A glutamate projecting from a helix, with methionines and phenylalanines around it, marked this binding site on thiamine diphosphokinase from Eubacteriales. The starting design, a 94-residue minibinder, faced the site with four strands.

Target sequence: MEIAIVSNGCIGNLEFLKEAVKKSDYIICADGAARYLMEINVYPDLLVGDLDSIDSLSLKWIQDGDIQLEKFPVNKDMTDTELAIEFAAERMPKKITVFGGTGSRTDHSLGNILLLYKIHQMGIEAHLRDEFNHLMITDDEINVSGRIGQTISVIPIGGSAEGVTLKGLEYPLYNYTIELGSSIGISNRFIEENATIAVKRGILLVIKTEE

Starting binder sequence: MIELDLPGVVGMDAAQVKERTKRVFRETAGARAKLLNVLAKELEISDDRDLFFIHVWYRDKKTGKRFNQMMWLYVNKKTGTHRVEIRAVMELPR

Structure prediction before any mutation:
Amino acid sequence: MEIAIVSNGCIGNLEFLKEAVKKSDYIICADGAARYLMEINVYPDLLVGDLDSIDSLSLKWIQDGDIQLEKFPVNKDMTDTELAIEFAAERMPKKITVFGGTGSRTDHSLGNILLLYKIHQMGIEAHLRDEFNHLMITDDEINVSGRIGQTISVIPIGGSAEGVTLKGLEYPLYNYTIELGSSIGISNRFIEENATIAVKRGILLVIKTEE
Amino acid sequence: MIELDLPGVVGMDAAQVKERTKRVFRETAGARAKLLNVLAKELEISDDRDLFFIHVWYRDKKTGKRFNQMMWLYVNKKTGTHRVEIRAVMELPR
């Protein structure tokens, strides 16, 4: 089971969103992101958040679709994206992909990127996507497909990453320690259609970029 | 799966619920499982009822396998009662 979460950040390409969410088994909409789903005419399976902040046209569209609503009071200690992640996790999915998580304020974007760590800690494969970026996370080993010449960055989070091995990339590493704040893993490139990214200790944020 | 009951939680905030969960887990399940982490968050707070979600991460001492167990804590402030409901138990990779 693969779940898509559509967050109320910036989505600049609705055709990308439409094609991407069709691949999911279950779609959770966070609050005002309903406007994006209405425009592409794709009903979510679940809407979560504070219904008072959704525009009237989107709300009517949701109501016409008889969509399940999980309404929570404004005084909750969670963002709507965090709430959507909790409801997704209860379904025990293999994978969660977050759309609309970036592209507006830097603090919101960073917060949503760090929610990938929360999903990963739940035992769920965590992804965040927009038209140009595909973010992933690993504390062990991941294999990533890409086009030859495509940009891929490997960034330690939460501290230095020990025993990093990068294969299939222009700048390989073998059992290397990437210090937190080091740029050594940034703007690497595929030289094969598959890359292997492994770490013995630490957590790596992996960002595949379309140029 | 670890069955937990959390007595004495009426009036607690999320930080107090987290600490109570740690203590109860160690006292009642500590022989079977090593507690790795606990998260508690307020999902809904009202005059009459509170709802918390709680995650416990633990390692089964017999098998070495790691788990994330997700629970909801319902608190009825008017009757002074509580209920813990297990929502999911996920085995962590590797």

Every structure and binding outcome described here was computed by a model, and none was measured.

## E42K

Predicted affinity increased greatly with E42K. On the binder's first strand, E42 had placed a negative charge near D77 in a target loop. Lysine only grazed that aspartate, so the gain probably came from replacing repulsion with a favorable charge. Elsewhere, binder M70 gained contact with target E86 and E90, while binder W72 lost its hydrogen bond to the latter. The mutant became the incumbent, the design on which the next mutation was made and judged.

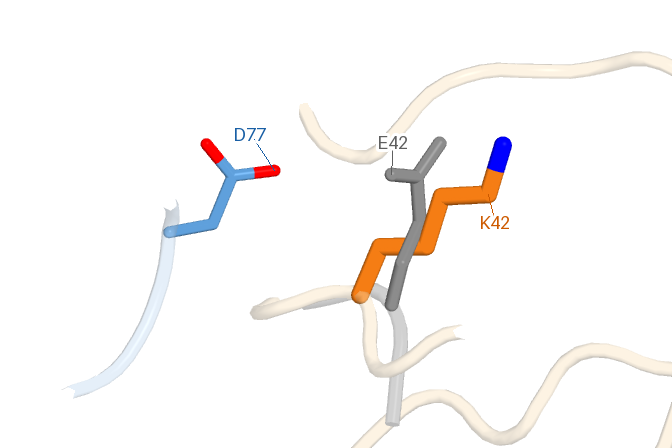
E42K beside target D77, with the old side chain in gray, the new one in orange and the target in blue. Dashes in these pictures mark polar contacts in a single prediction; only those that persist from model to model count as bonds in the text.

## L43D

L43D sharply reduced predicted binding and was discarded. Binder L43, on the first strand, had rested against target F72 and N75, whereas the mutant could not be placed reliably. A carboxylate is costly to strip of water and likely made a poor neighbor for the phenyl ring.

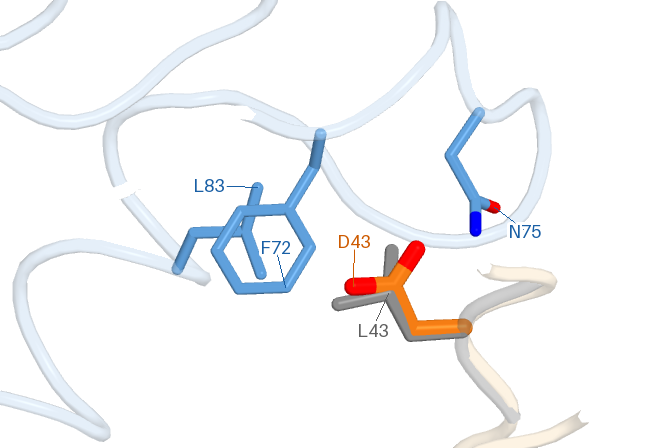
L43D laid onto the earlier design's pose, with target F72, N75 and L83.

## R87M

The R87M mutant underperformed the incumbent in silico. From the binder's fourth strand, R87 had both leaned on target E90 and formed a salt bridge with it. Methionine preserved the packing but had no charge to offer, suggesting that the ion pair mattered.

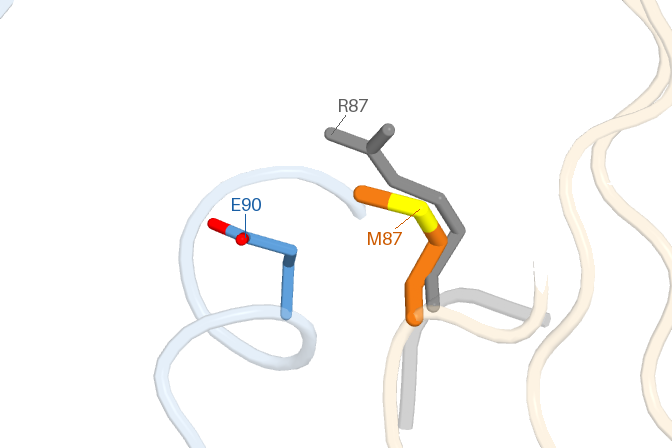
R87M next to target E90.

## H55V

The predicted effect of H55V was strongly negative, and the incumbent stayed. H55, on the binder's second strand, had hydrogen-bonded to the target's helical glutamate E86 while lying against target M122. With valine, the model found no dependable binding arrangement, plausibly because this side chain could not supply the hydrogen bond.

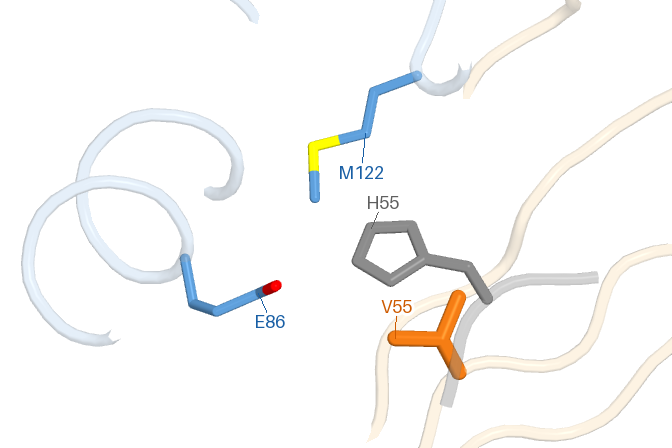
H55V with target E86 and M122.

## K42N

With K42N, predicted affinity decreased, so lysine was retained. Asparagine sat closer to target D77 and added a hydrogen bond involving the backbone, but neighboring binder K41 lost its own bond to that residue's backbone and came near the like charge of target K118. Closer contact apparently did not repay those changes and the loss of a positive charge.

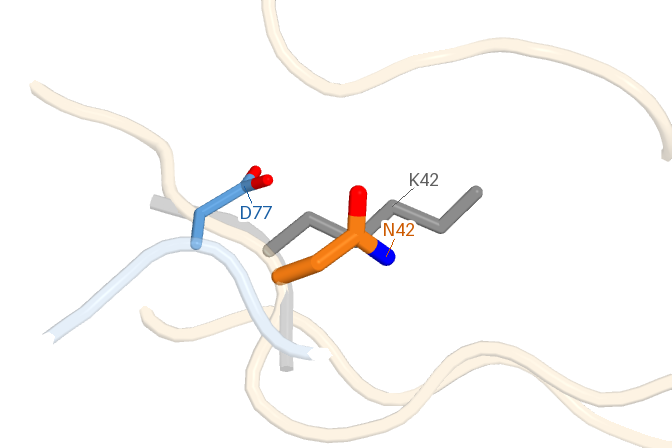
K42N beside target D77.

## L92Y

Predicted binding was greatly reduced by L92Y, which was dropped. L92, in a binder loop, had lightly brushed target Q121, M122 and G123, and tyrosine brushed only the glycine. The larger ring may have fitted poorly, but such faint contacts did not explain the size of the loss.

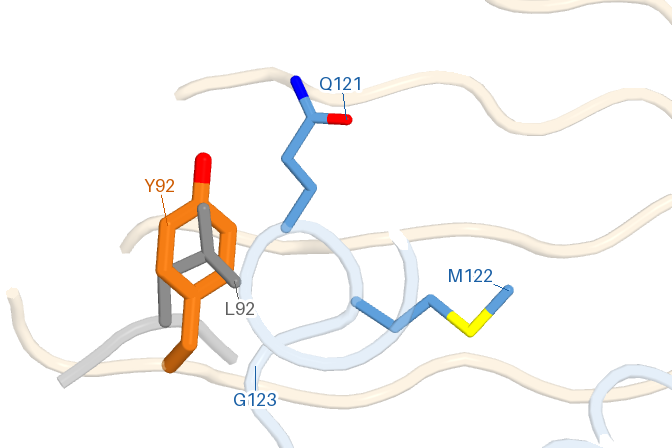
L92Y near target Q121, M122 and G123.

## L92K

L92K underperformed the incumbent by a wide margin in silico. Lysine skimmed target H120, Q121 and G123, giving up leucine's slight contact with target M122. A hydrogen bond to target D77 also passed from binder K41 to K42. Neither change offered a clear cause.

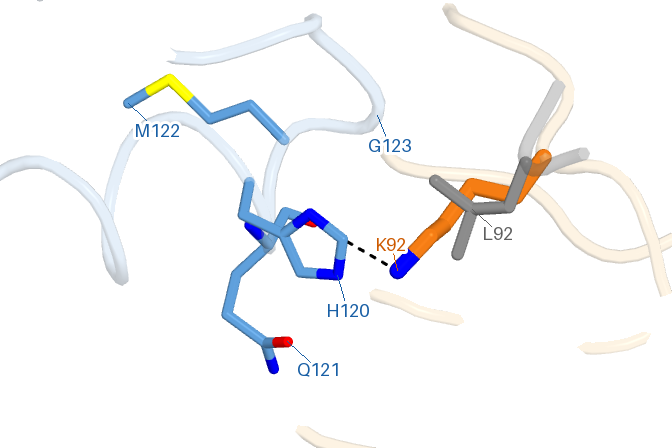
L92K with target H120, Q121, M122 and G123.

## R87Y

Predicted affinity fell steeply with R87Y, leaving arginine in place. Tyrosine still lay against target E90 and made a hydrogen bond to target E86, but the salt bridge was gone. Binder M70 also lost contact with both glutamates, as did binder W72 with target F87. This disturbed packing may explain why tyrosine cost more than the equally neutral methionine.

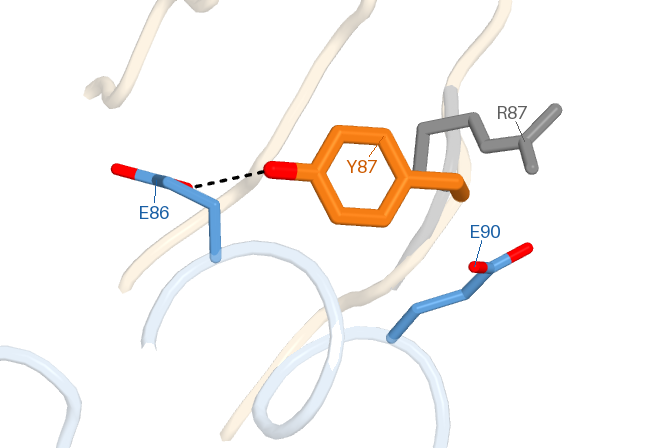
R87Y alongside target E86 and E90.

## K42L

K42L had a negative predicted effect and was set aside. Unlike lysine, leucine pressed against target D77, with backbone hydrogen bonding as well. As with asparagine, however, binder K41 lost its bond to that aspartate and approached target K118. Lysine had now outranked one acidic and two neutral residues, pointing to a preference for positive charge.

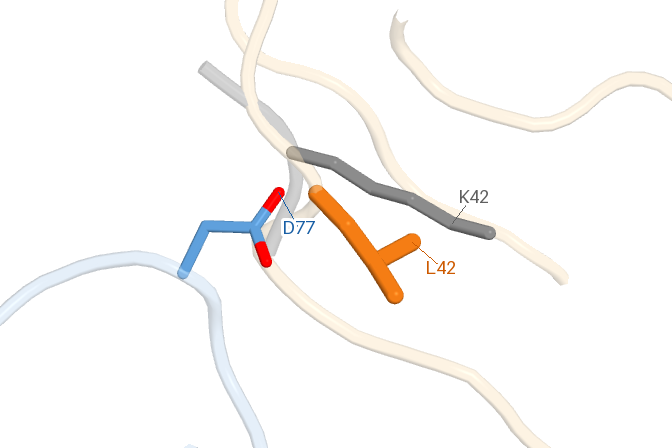
K42L next to target D77.

## L92F

Predicted binding was reduced in the L92F mutant, and the incumbent held. Phenylalanine made only glancing contact with target Q121 and G123. Like tyrosine and lysine, it lacked leucine's light touch on target M122, a tentative hint that leucine's shape suited this spot.

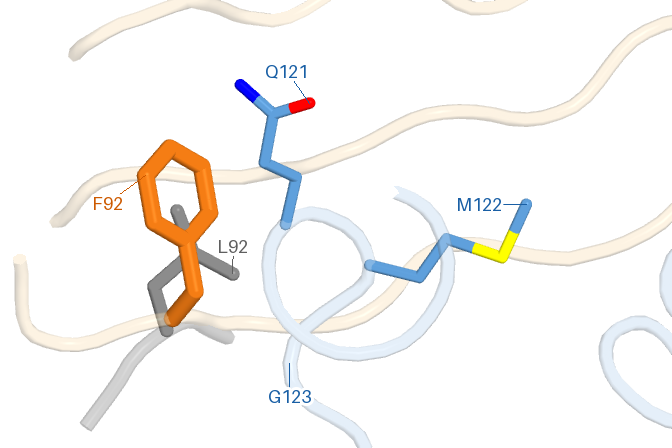
L92F near target Q121, M122 and G123.

## L43I

L43I outperformed the incumbent in silico and was carried forward with E42K. Isoleucine kept the contact with target F72 and traded target N75 for M78. Meanwhile, binder N68 switched from resting on target M122 to hydrogen-bonding with its backbone. Either the more hydrophobic packing or this new bond could have helped.

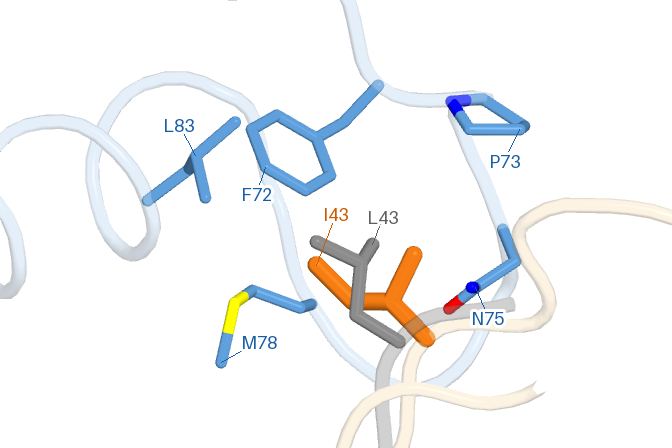
L43I among target F72, P73, N75, M78 and L83.

## W57I

Predicted binding improved with W57I, which joined E42K+L43I in the incumbent. On the binder's second strand, tryptophan had lain against target Q121 and hydrogen-bonded to its backbone, whereas isoleucine scarcely reached it. Binder L39 now met target Q121, and binder L92 replaced P93 against target G123. The smaller side chain, well suited to a strand, may have let its neighbors settle enough to outweigh the lost bond.

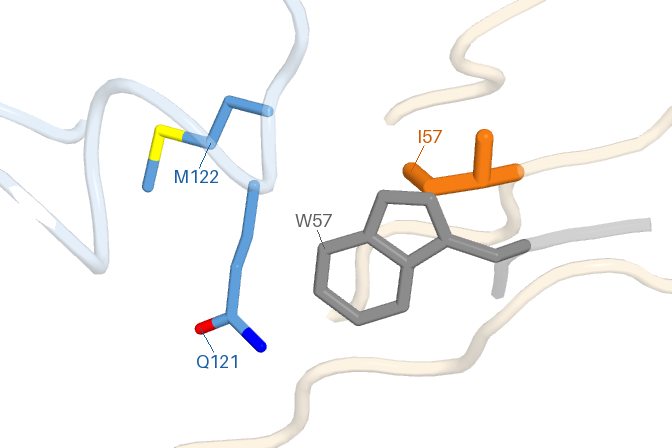
W57I with target Q121 and M122.

## E44Q

E44Q left predicted binding essentially unchanged and was not adopted. At this position on the binder's first strand, glutamate and glutamine alike made only marginal contact with target P73 and N75. With no close partner, the charge seemed to matter little.

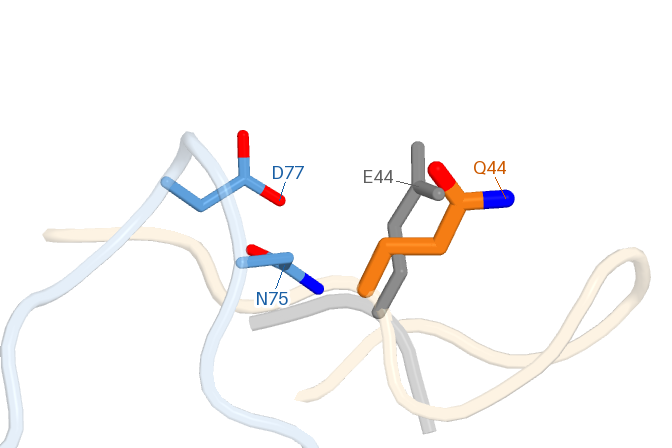
E44Q near target N75 and D77.

## H55M

A large decrease in predicted affinity followed H55M, so histidine remained. Where histidine had engaged target E86 and M122, the mutant yielded no trustworthy placement. Methionine is longer and more flexible than valine, yet both fared badly, suggesting that the position needed a hydrogen-bond donor and that hydrophobic bulk was no substitute.

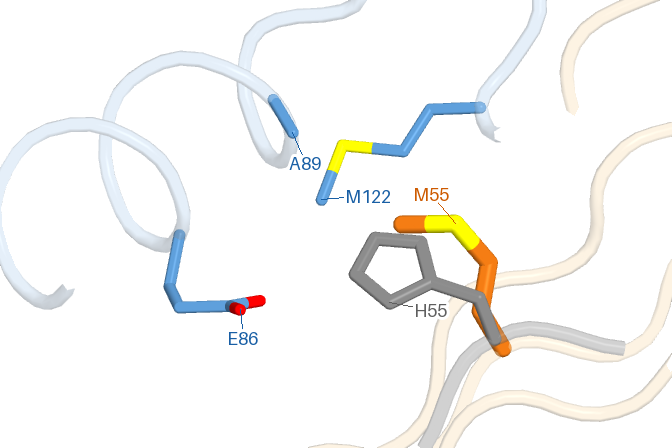
H55M with target E86, A89 and M122.

## I43L

The predicted effect of the reversion I43L was about neutral, and the incumbent kept isoleucine. Both residues contacted target F72, but this time isoleucine met target N75 and leucine met target M78, the reverse of before. Isoleucine's earlier advantage was therefore not evident once W57I was present, and the shared hydrophobic contact looked more important than the choice of isomer.

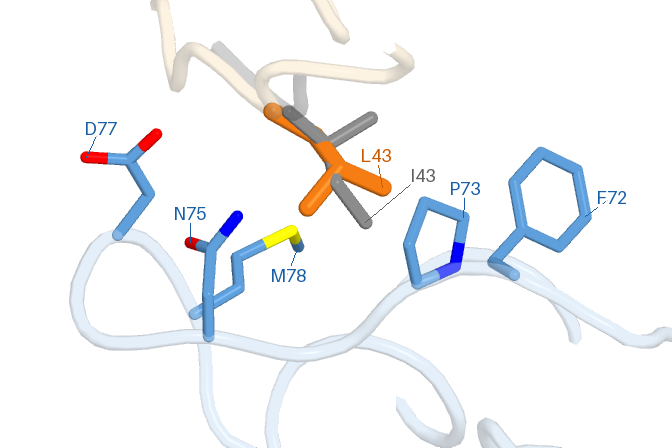
I43L among target F72, P73, N75, D77 and M78.

## N68I

N68I decreased predicted affinity and was not kept. On the binder's third strand, asparagine's hydrogen bond to the backbone of target M122 gave way to nonpolar contact. Some packing was gained elsewhere, but binder L39, W72 and A88 lost theirs with target Q121, E90 and M92, respectively. The polar link may have helped keep the sheet aligned.

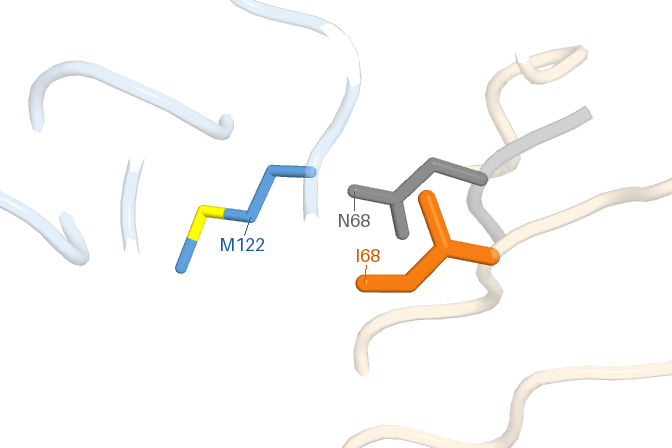
N68I beside target M122.

## The final design and what the target favored

The best design overall carried E42K+L43I+W57I. Its predicted binding was far better than that of the start, and its interface was modelled with confidence.

Final binder sequence: MIELDLPGVVGMDAAQVKERTKRVFRETAGARAKLLNVLAKKIEISDDRDLFFIHVIYRDKKTGKRFNQMMWLYVNKKTGTHRVEIRAVMELPR

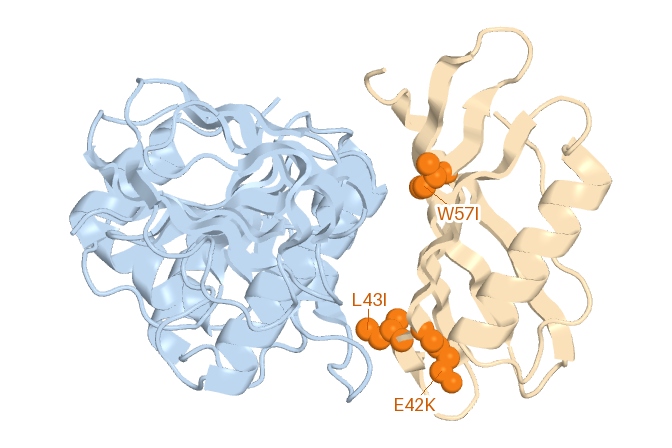
The final complex, with the target in pale blue, the binder in pale orange and the side chains of E42K+L43I+W57I as orange spheres.

The predictions favored a binder that complemented the target's acidic residues, with histidine at 55 bonding to target E86, arginine at 87 pairing with target E90, and lysine at 42 near target D77. They also favored isoleucine or leucine at 43 against target F72, asparagine at 68 for the backbone of target M122, isoleucine over tryptophan at 57, and leucine at 92. Binder K41 formed a salt bridge with target E82, and binder F53, M70 and W72 covered the same helix, although these positions were never varied.

The predictions argued against an acid at binder position 42 or 43, a neutral residue at 42 or 87, an aromatic ring or lysine at 92, and nonpolar replacements for the hydrogen-bonding side chains at 55 and 68.